Binding a DUF1311 protein with an antibody Fv

The starting design is an antibody Fv against a DUF1311 domain-containing protein from Enterobacterales.

Target sequence: MRKKLQNMCWLLGAIAGGASAEQFGTPVSICLDNHTVPFIKTDKPAIEIVDAAYRQCEEALRQWRDERKSLPPEMVAKQDQEFHDFYVHMIEIRRKAPAGAE

Starting design: VH: QVQLQESGPGLVKPSETLSLTCSVSGASISNYFWIWIRQPAGKGLEWIGRFYGSDYINYNPSLRSRVTMSVDTSKNQFSLKLTSVTAADTAVYYCARGQRSVPFHQAFAYWGQGTLVTVSS VL: DIQMTQSPATLSASVGDRVSITCRASQSVYSYLAWYQQKPGKAPKLLIYKASTLQSGVPSRFSGSGSGSEFTLTISSLQPDDFAIYYCQQTLELPITFGQGTKVEIK

In silico complex, binder last:
């Protein structure tokens, strides 16, 4: 019981401090990472992986749009395009990485 | 924990090429944006460039003609080359990691300790 | 490029004082600004990002405010450990640019 709980805490990065840096990413990036990274080594087209992740992360994406309300709409649209393109590119880059690089 | 360590020659002759390597432990280099920043003596911080993977790269336009960054994912290392150096390139050079999650709005929470490079005859 | 200008260049204060450092951007950066502390011989340390969000592990006496083109870092009660140079950084667009620094000296 205690050993299992300690391992789960470390795996989830639940311990306060430096291990939580990845969990202090934005909610949208955490959600999109969780729904894209597991599919990197599959044969699925990168765009299909990202589009599916966007459907799974609708609430986080809405929250990120709300955080940007004060920005000009054209800037938000450009950021939305660049964000989507980054995730497609991220999958393509990580598919090319040698197995030992991970 | 994530650790970054710069390495390379501390002394470089004028007109030659400055070469530095950043060794990364505790995180896969493929998962993040990676950054080079320098600080000339008595001056502020200057962003040199960033990359993600082997081909998503942005350089400071002021250095673009002289700078190359590269990555060796099998060694979990990335590198900086700056050609045709002068005394003005004398600085402490830092490698840094961007926040993972977004290609914009990056602040730098993880830095190497820095390495002084002196350009002198 | 977005130019970042800090004032004052040097600030002398006593332990316990409230101090403020100003950063101005040459054009609006909205809320996309970070603050760093750098002590002699050390790498910069991130204090604040998104203008006002305190980085994990940073003492609550540090706070950031402002938006658009003018920003303030405030230390509510200066401690001996706060002797350092402080830099602002815009995070809106490339190339990333920093202010020239403000040196805080403790009397």
């Amino acid at each position: 019981m205690r050993k299992k709980l300690q391992n789960m805490c470390w795996l989830l990065g639940a311990i306060a401090g430096g291990a939580s840096a990845e969990q202090f990413g934005t909610p949208v990036s955490i959600c999109l990472d969780n729904h894209t990274v597991p599919f990197i080594k599959t044969d699925k087209p990168a765009i299909e992986i990202v589009d599916a992740a966007y459907r799974q992360c609708e609430e986080a994406l809405r929250q990120w749009r709300d955080e940007r309300k004060s920005l000009p709409p054209e800037m938000v649209a450009k950021q939305d395009q660049e964000f989507h393109d980054f995730y497609v590119h991220m999958i393509e880059i990580r598919r090319k990485a040698p197995a030992g690089a991970e | 924990q994530v650790q970054l360590q710069e390495s390379g020659p501390g002394l470089v002759k004028p007109s030659e090429t400055l070469s530095l390597t950043c060794s990364v432990s505790g995180a896969s280099i493929s998962n993040y944006f990676w950054i080079w920043i320098r600080q000339p003596a008595g001056k502020g911080l200057e962003w040199i460039g960033r990359f993600y993977g082997s081909d998503y790269i942005n350089y400071n336009p002021s250095l673009r003609s002289r700078v190359t960054m590269s990555v060796d994912t099998s060694k979990n290392q990335f590198s900086l080359k700056l050609t045709s150096v002068t005394a003005a390139d004398t600085a402490v050079y830092y490698c840094a990691r961007g926040q993972r999650s977004v290609p914009f709005h990056q602040a730098f929470a993880y830095w190497g300790q820095g390495t002084l490079v002196t350009v002198s005859s | 490029d977005i130019q970042m200008t800090q004032s004052p260049a040097t600030l002398s204060a006593s332990v316990g004082d409230r101090v403020s450092i100003t950063c101005r951007a040459s054009q609006s950066v909205y809320s996309y600004l970070a603050w760093y502390q750098q002590k002699p011989g050390k790498a910069p340390k991130l204090l604040i990002y998104k203008a006002s969000t305190l980085q994990s592990g940073v003492p609550s006496r540090f706070s950031g405010s402002g938006s658009g083109s003018e920003f303030t870092l405030t230390i509510s009660s200066l401690q001996p450990d706060d002797f350092a140079i402080y830099y602002c950084q815009q995070t809106l667009e490339l190339p990333i640019t920093f202010g020239q620094g403000t040196k805080v000296e403790i009397k």

Numbering is sequential along each chain. Binder residues are marked heavy or light; unmarked residues are the target's. All structures and effects on binding are computed, not measured.

Heavy Phe33, Tyr52, Pro103 and Phe104 cover a hydrophobic helical face around Phe83 and Phe86. Heavy Arg100 forms a salt bridge with Asp33, while light Tyr30 and Tyr32 rest on Leu71. This design is the first lead.

Does heavy Arg100Glu + light Tyr32Thr retain, exceed or fall short of the starting design's predicted binding?

Result: It falls short, with no reliable pose. Glutamate would put a negative charge beside Asp33, and threonine lacks the ring that covered Leu71. Either could be responsible.

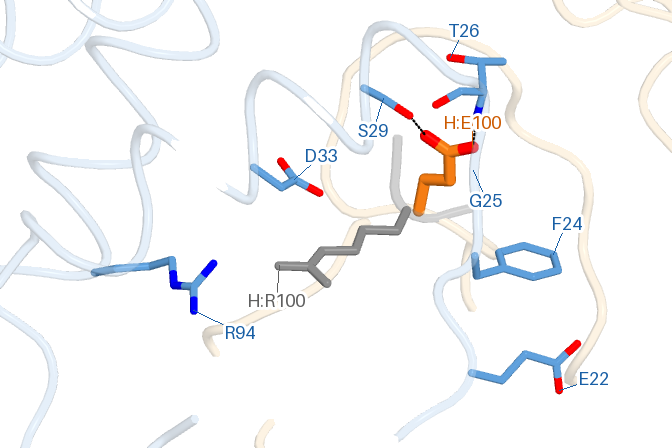
Heavy Arg100Glu near Asp33 and Arg94, with the old side chain gray, the new orange and target residues blue. These views use one predicted model apiece and draw its polar contacts as dashes; the text goes by what most predictions agree on, which may be fewer bonds.

True or false: heavy Tyr32Asn + light Ser56Met changes predicted binding very little?

Result: True. Neither position holds a steady target contact before or after, which probably explains the tolerance. The lead stays.

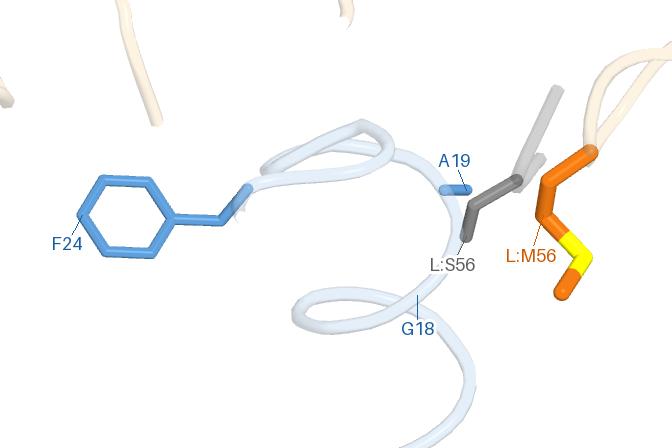
Light Ser56Met near Ala19 and Phe24.

Does modelled binding survive heavy His105Gly + heavy Ala107Leu intact?

Result: Yes, and it improves greatly, making this the current lead. Both new residues only graze Phe24, but the pose shifts. Heavy Arg100 gains packing on Ile30 and a hydrogen bond to the Ser29 backbone, and no longer sits close to like-charged Arg94. The benefit may lie in reseating the loop.

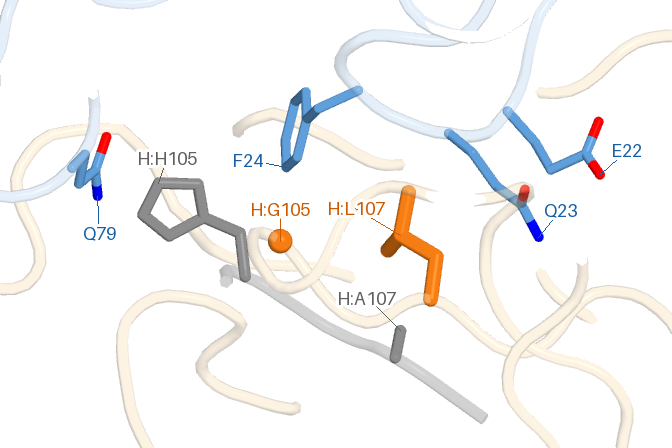
Heavy His105Gly + heavy Ala107Leu near Phe24 and Gln79.

What happens to predicted affinity with heavy Gln99Gly + heavy Ser101Pro?

Result: It falls. Glycine loses a slight touch on Phe24. Proline packs on Phe86, but heavy Pro103 loses that contact and heavy Phe104 leaves Phe83, suggesting a distorted loop.

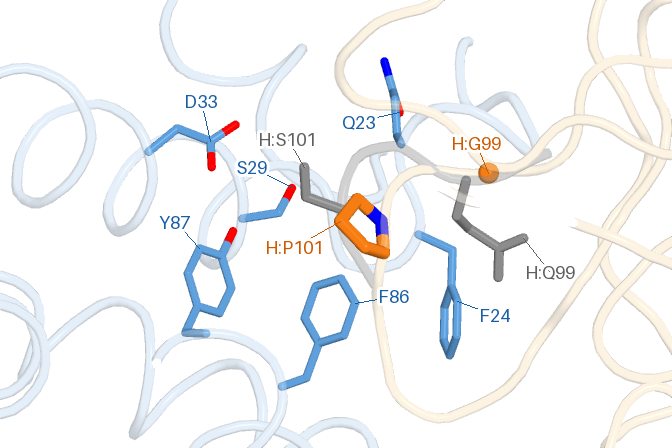
Heavy Gln99Gly + heavy Ser101Pro near Phe24 and Phe86.

Does heavy Gly53Pro + heavy Tyr56Val retain, exceed or fall short of the current lead's computed binding?

Result: It exceeds it and becomes the lead. Valine keeps the packing on Phe86, while proline makes no steady contact. Neighbouring heavy Ser54 now packs on Met90 and Ile93 and hydrogen-bonds to Arg94, as heavy Asp55 loses its contacts. Proline may stiffen the loop favorably, though neither swap is tested alone.

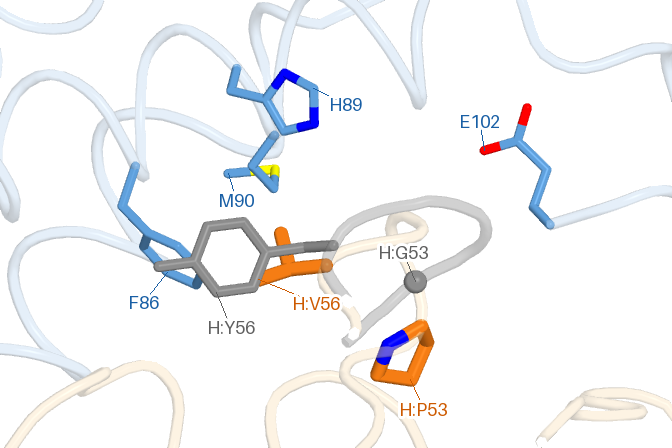
Heavy Gly53Pro + heavy Tyr56Val near Phe86 and Met90.

True or false: heavy Arg100Ser + light Ser31Asp leaves predicted binding nearly unchanged?

Result: False; it deteriorates sharply and the pose shifts. Serine hydrogen-bonds to Asp33 but loses the salt bridge and the contacts with Ser29 and Ile30. The new aspartate gives up a hydrogen bond to Ser70 and lies near Glu67, which may repel it.

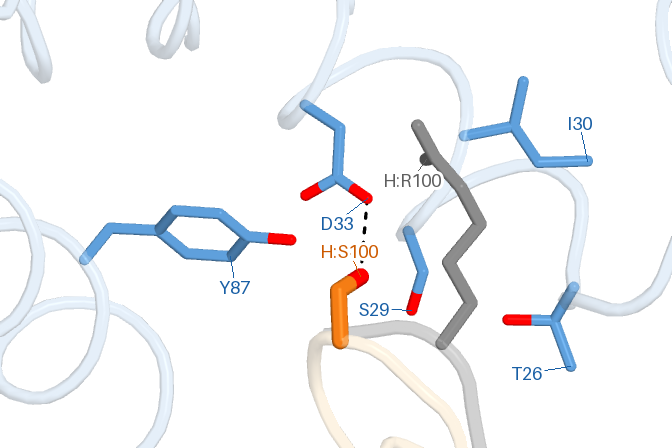
Heavy Arg100Ser near Ser29, Ile30 and Asp33.

Does expected binding survive heavy Asn31Glu + heavy Gln99Ile?

Result: No, it weakens greatly. Glutamate loses asparagine's hydrogen bond to Arg94 despite its complementary charge. Isoleucine's side chain cannot replace glutamine's bond to the Phe24 backbone, and heavy Ser101 loses its bond to Asp33. Precise polar pairing seems to matter here.

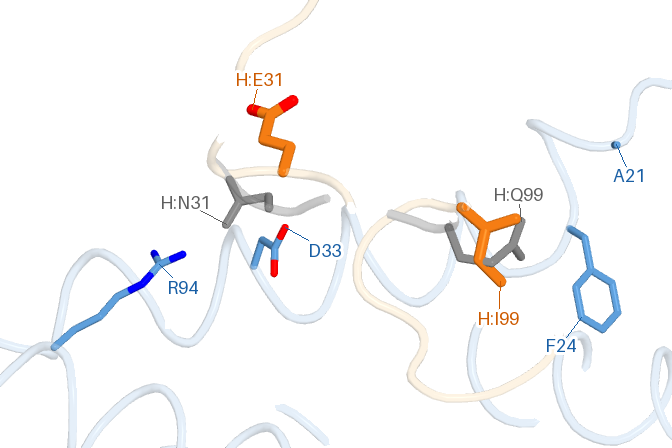
Heavy Asn31Glu + heavy Gln99Ile near Phe24 and Arg94.

What happens to modelled affinity with heavy Gln99Leu + heavy Arg100Gly?

Result: It drops steeply, and no dependable pose emerges. The swaps remove the polar groups that held the Phe24 backbone and Asp33, probably unmooring the loop.

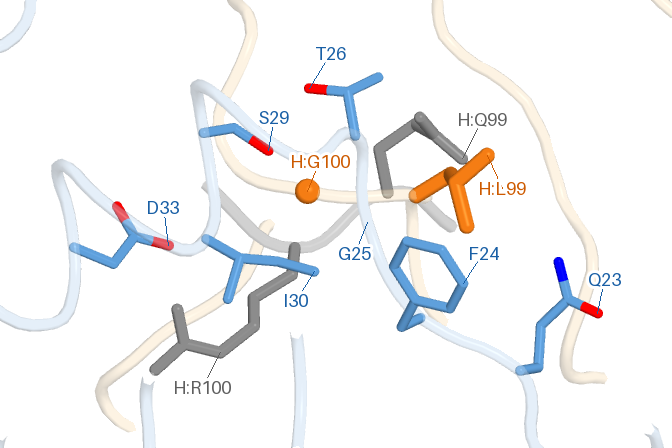
Heavy Gln99Leu + heavy Arg100Gly near Phe24 and Asp33.

Does heavy Tyr52Ser + heavy Arg100Ser match, exceed or fall short of the lead's predicted binding?

Result: It falls far short, with the pose uncertain. Small serines replace both a ring on Phe86 and the charge paired with Asp33, likely weakening two separate footholds.

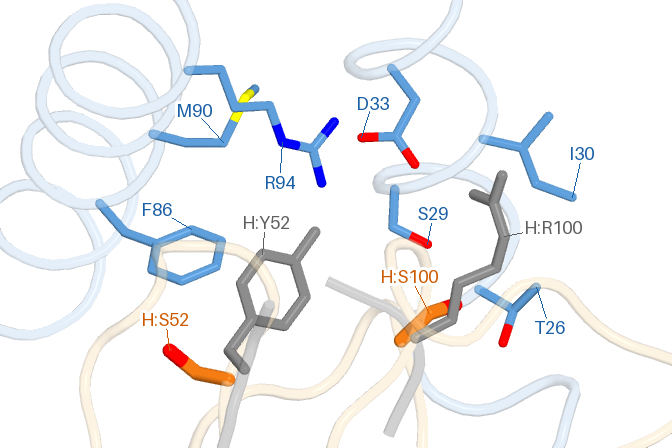
Heavy Tyr52Ser + heavy Arg100Ser, overlaid on the lead's pose, near Asp33 and Phe86.

True or false: heavy Gly105Tyr + light Tyr30His barely changes computed binding?

Result: False; it deteriorates greatly. The new tyrosine packs on Trp64 and hydrogen-bonds to Gln79, but the pose shifts and contacts with Glu22, Gly25 and Arg94 disappear. Its bulk may displace the loop. Histidine keeps Leu71 but loses Pro72 and Met75.

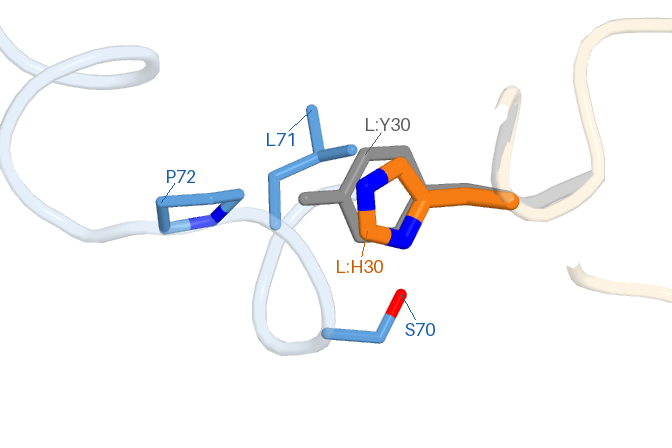
Light Tyr30His near Leu71 and Pro72, with the old binder overlaid on the new pose.

Does predicted binding survive heavy Val56Tyr + light Ser31Asn intact?

Result: Yes, it is about the same, and the lead stays. Asparagine preserves the hydrogen bond to Ser70. Tyrosine keeps Phe86 and adds His89, perhaps offsetting heavy Ser54's lost contacts with Met90, Ile93 and Arg94.

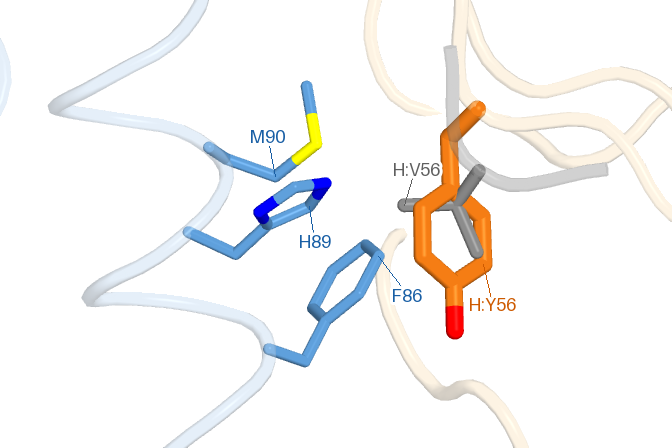
Heavy Val56Tyr near Phe86 and His89.

What happens to expected affinity with heavy Arg100Gly + heavy Ser101Gly?

Result: It falls sharply, leaving no trustworthy pose. Both side chains that held Asp33 are gone, and consecutive glycines may also slacken the loop.

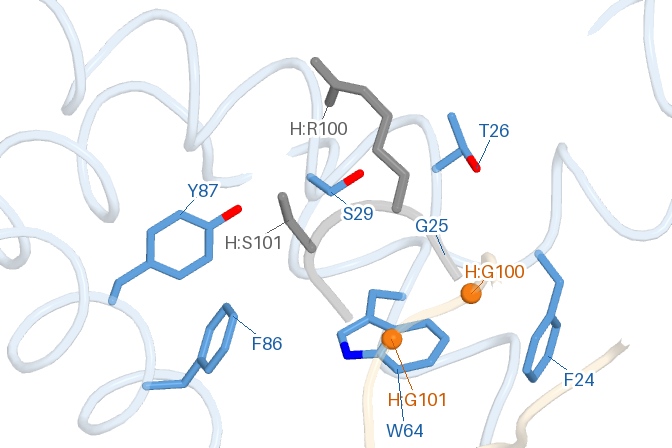
Heavy Arg100Gly + heavy Ser101Gly, overlaid on the lead's pose, near Ser29 and Phe86.

Does heavy Ser101Ile + light Tyr49Phe retain, exceed or fall short of the lead's modelled binding?

Result: It falls short. Isoleucine trades the Asp33 hydrogen bond for packing on Phe83, Phe86 and Tyr87. Phenylalanine still packs on Ser20 and Ala21 but lacks the hydroxyl that bonded to the Ser20 backbone. Added hydrophobic contact apparently cannot repay these and other lost hydrogen bonds.

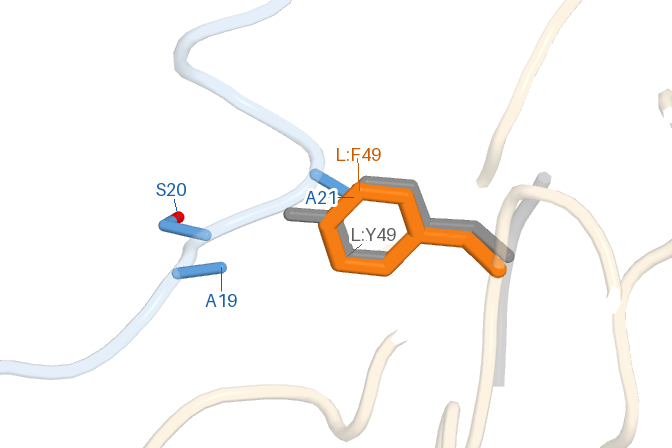
Light Tyr49Phe near Ala19, Ser20 and Ala21.

True or false: heavy Arg97His + light Tyr32Met has little effect on predicted binding?

Result: False; it deteriorates badly, and the pose is unresolved. Shorter, mostly neutral histidine is a poor substitute in the salt bridge with Glu22. Flexible methionine may not replace the flat ring against Phe24 and Leu71.

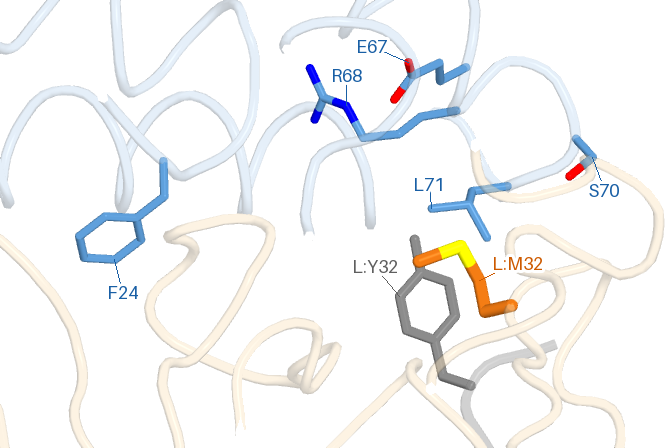
Light Tyr32Met near Phe24 and Leu71.

Does computed binding survive heavy Phe104Leu + light Tyr32Ser?

Result: No, it weakens greatly and the pose moves. Leucine keeps Gln79 but loses Glu82 and Phe83, while serine loses both Phe24 and Leu71. These surfaces seem to need broad aromatic side chains.

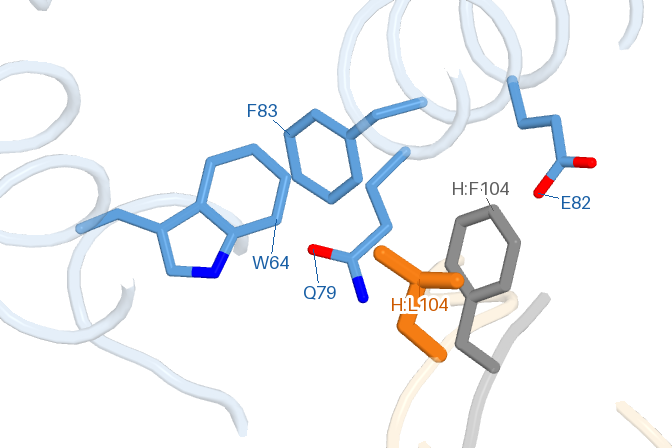
Heavy Phe104Leu near Gln79, Glu82 and Phe83.

What happens to predicted affinity with heavy Ser54Asp + light Leu54Gly?

Result: It falls. Aspartate only brushes Ile93, losing Met90 and Arg94, and heavy Ser101 releases Asp33. Light position 54 grazes Ala19 either way. Since heavy Ser54's contacts were lost harmlessly in an earlier variant, their loss may not be the whole explanation.

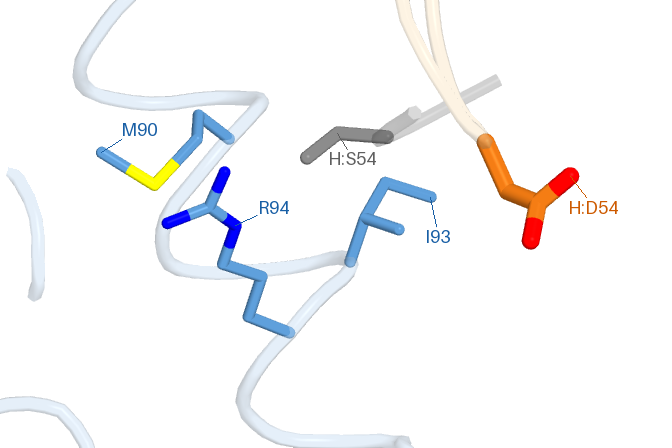
Heavy Ser54Asp near Met90, Ile93 and Arg94.

The best design overall carries heavy Gly53Pro + heavy Tyr56Val + heavy His105Gly + heavy Ala107Leu. It is predicted to bind far better than the start, with a confidently modelled interface.

Final design: VH: QVQLQESGPGLVKPSETLSLTCSVSGASISNYFWIWIRQPAGKGLEWIGRFYPSDVINYNPSLRSRVTMSVDTSKNQFSLKLTSVTAADTAVYYCARGQRSVPFGQLFAYWGQGTLVTVSS VL: DIQMTQSPATLSASVGDRVSITCRASQSVYSYLAWYQQKPGKAPKLLIYKASTLQSGVPSRFSGSGSGSEFTLTISSLQPDDFAIYYCQQTLELPITFGQGTKVEIK

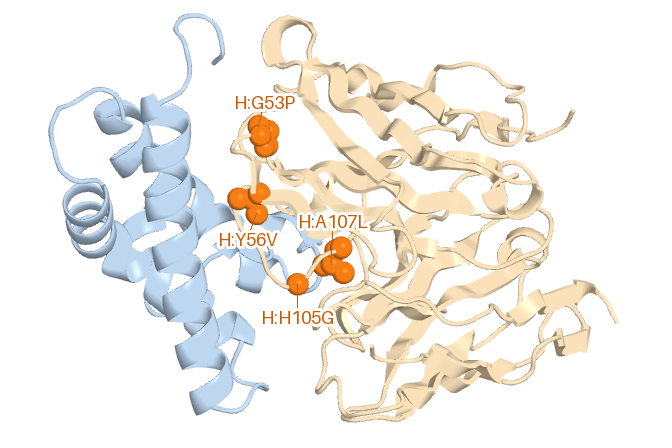
The final complex, with the target pale blue, the binder pale orange and changed side chains as orange spheres.

Because every variant pairs swaps, the lessons for single positions are inferences. The predictions favor positive charges at heavy Arg97 and Arg100, facing Glu22 and Asp33; every variant replacing either fares worse. They also favor neutral hydrogen-bonding groups at heavy Asn31, Gln99 and Ser101 and light Tyr49.

The hydrophobic surfaces appear to want rings: heavy Tyr52 and Phe104 on the Phe83 and Phe86 face, and light Tyr30 and Tyr32 around Leu71. Heavy Gly105 with Leu107, and heavy Pro53 with valine or tyrosine at 56, seem to seat the loops well.

The predictions argue against shrinking those rings, adding bulk at heavy 105, trading hydrogen bonds for hydrophobic packing, or introducing acidic side chains at heavy 31, 54 or 100 or light 31.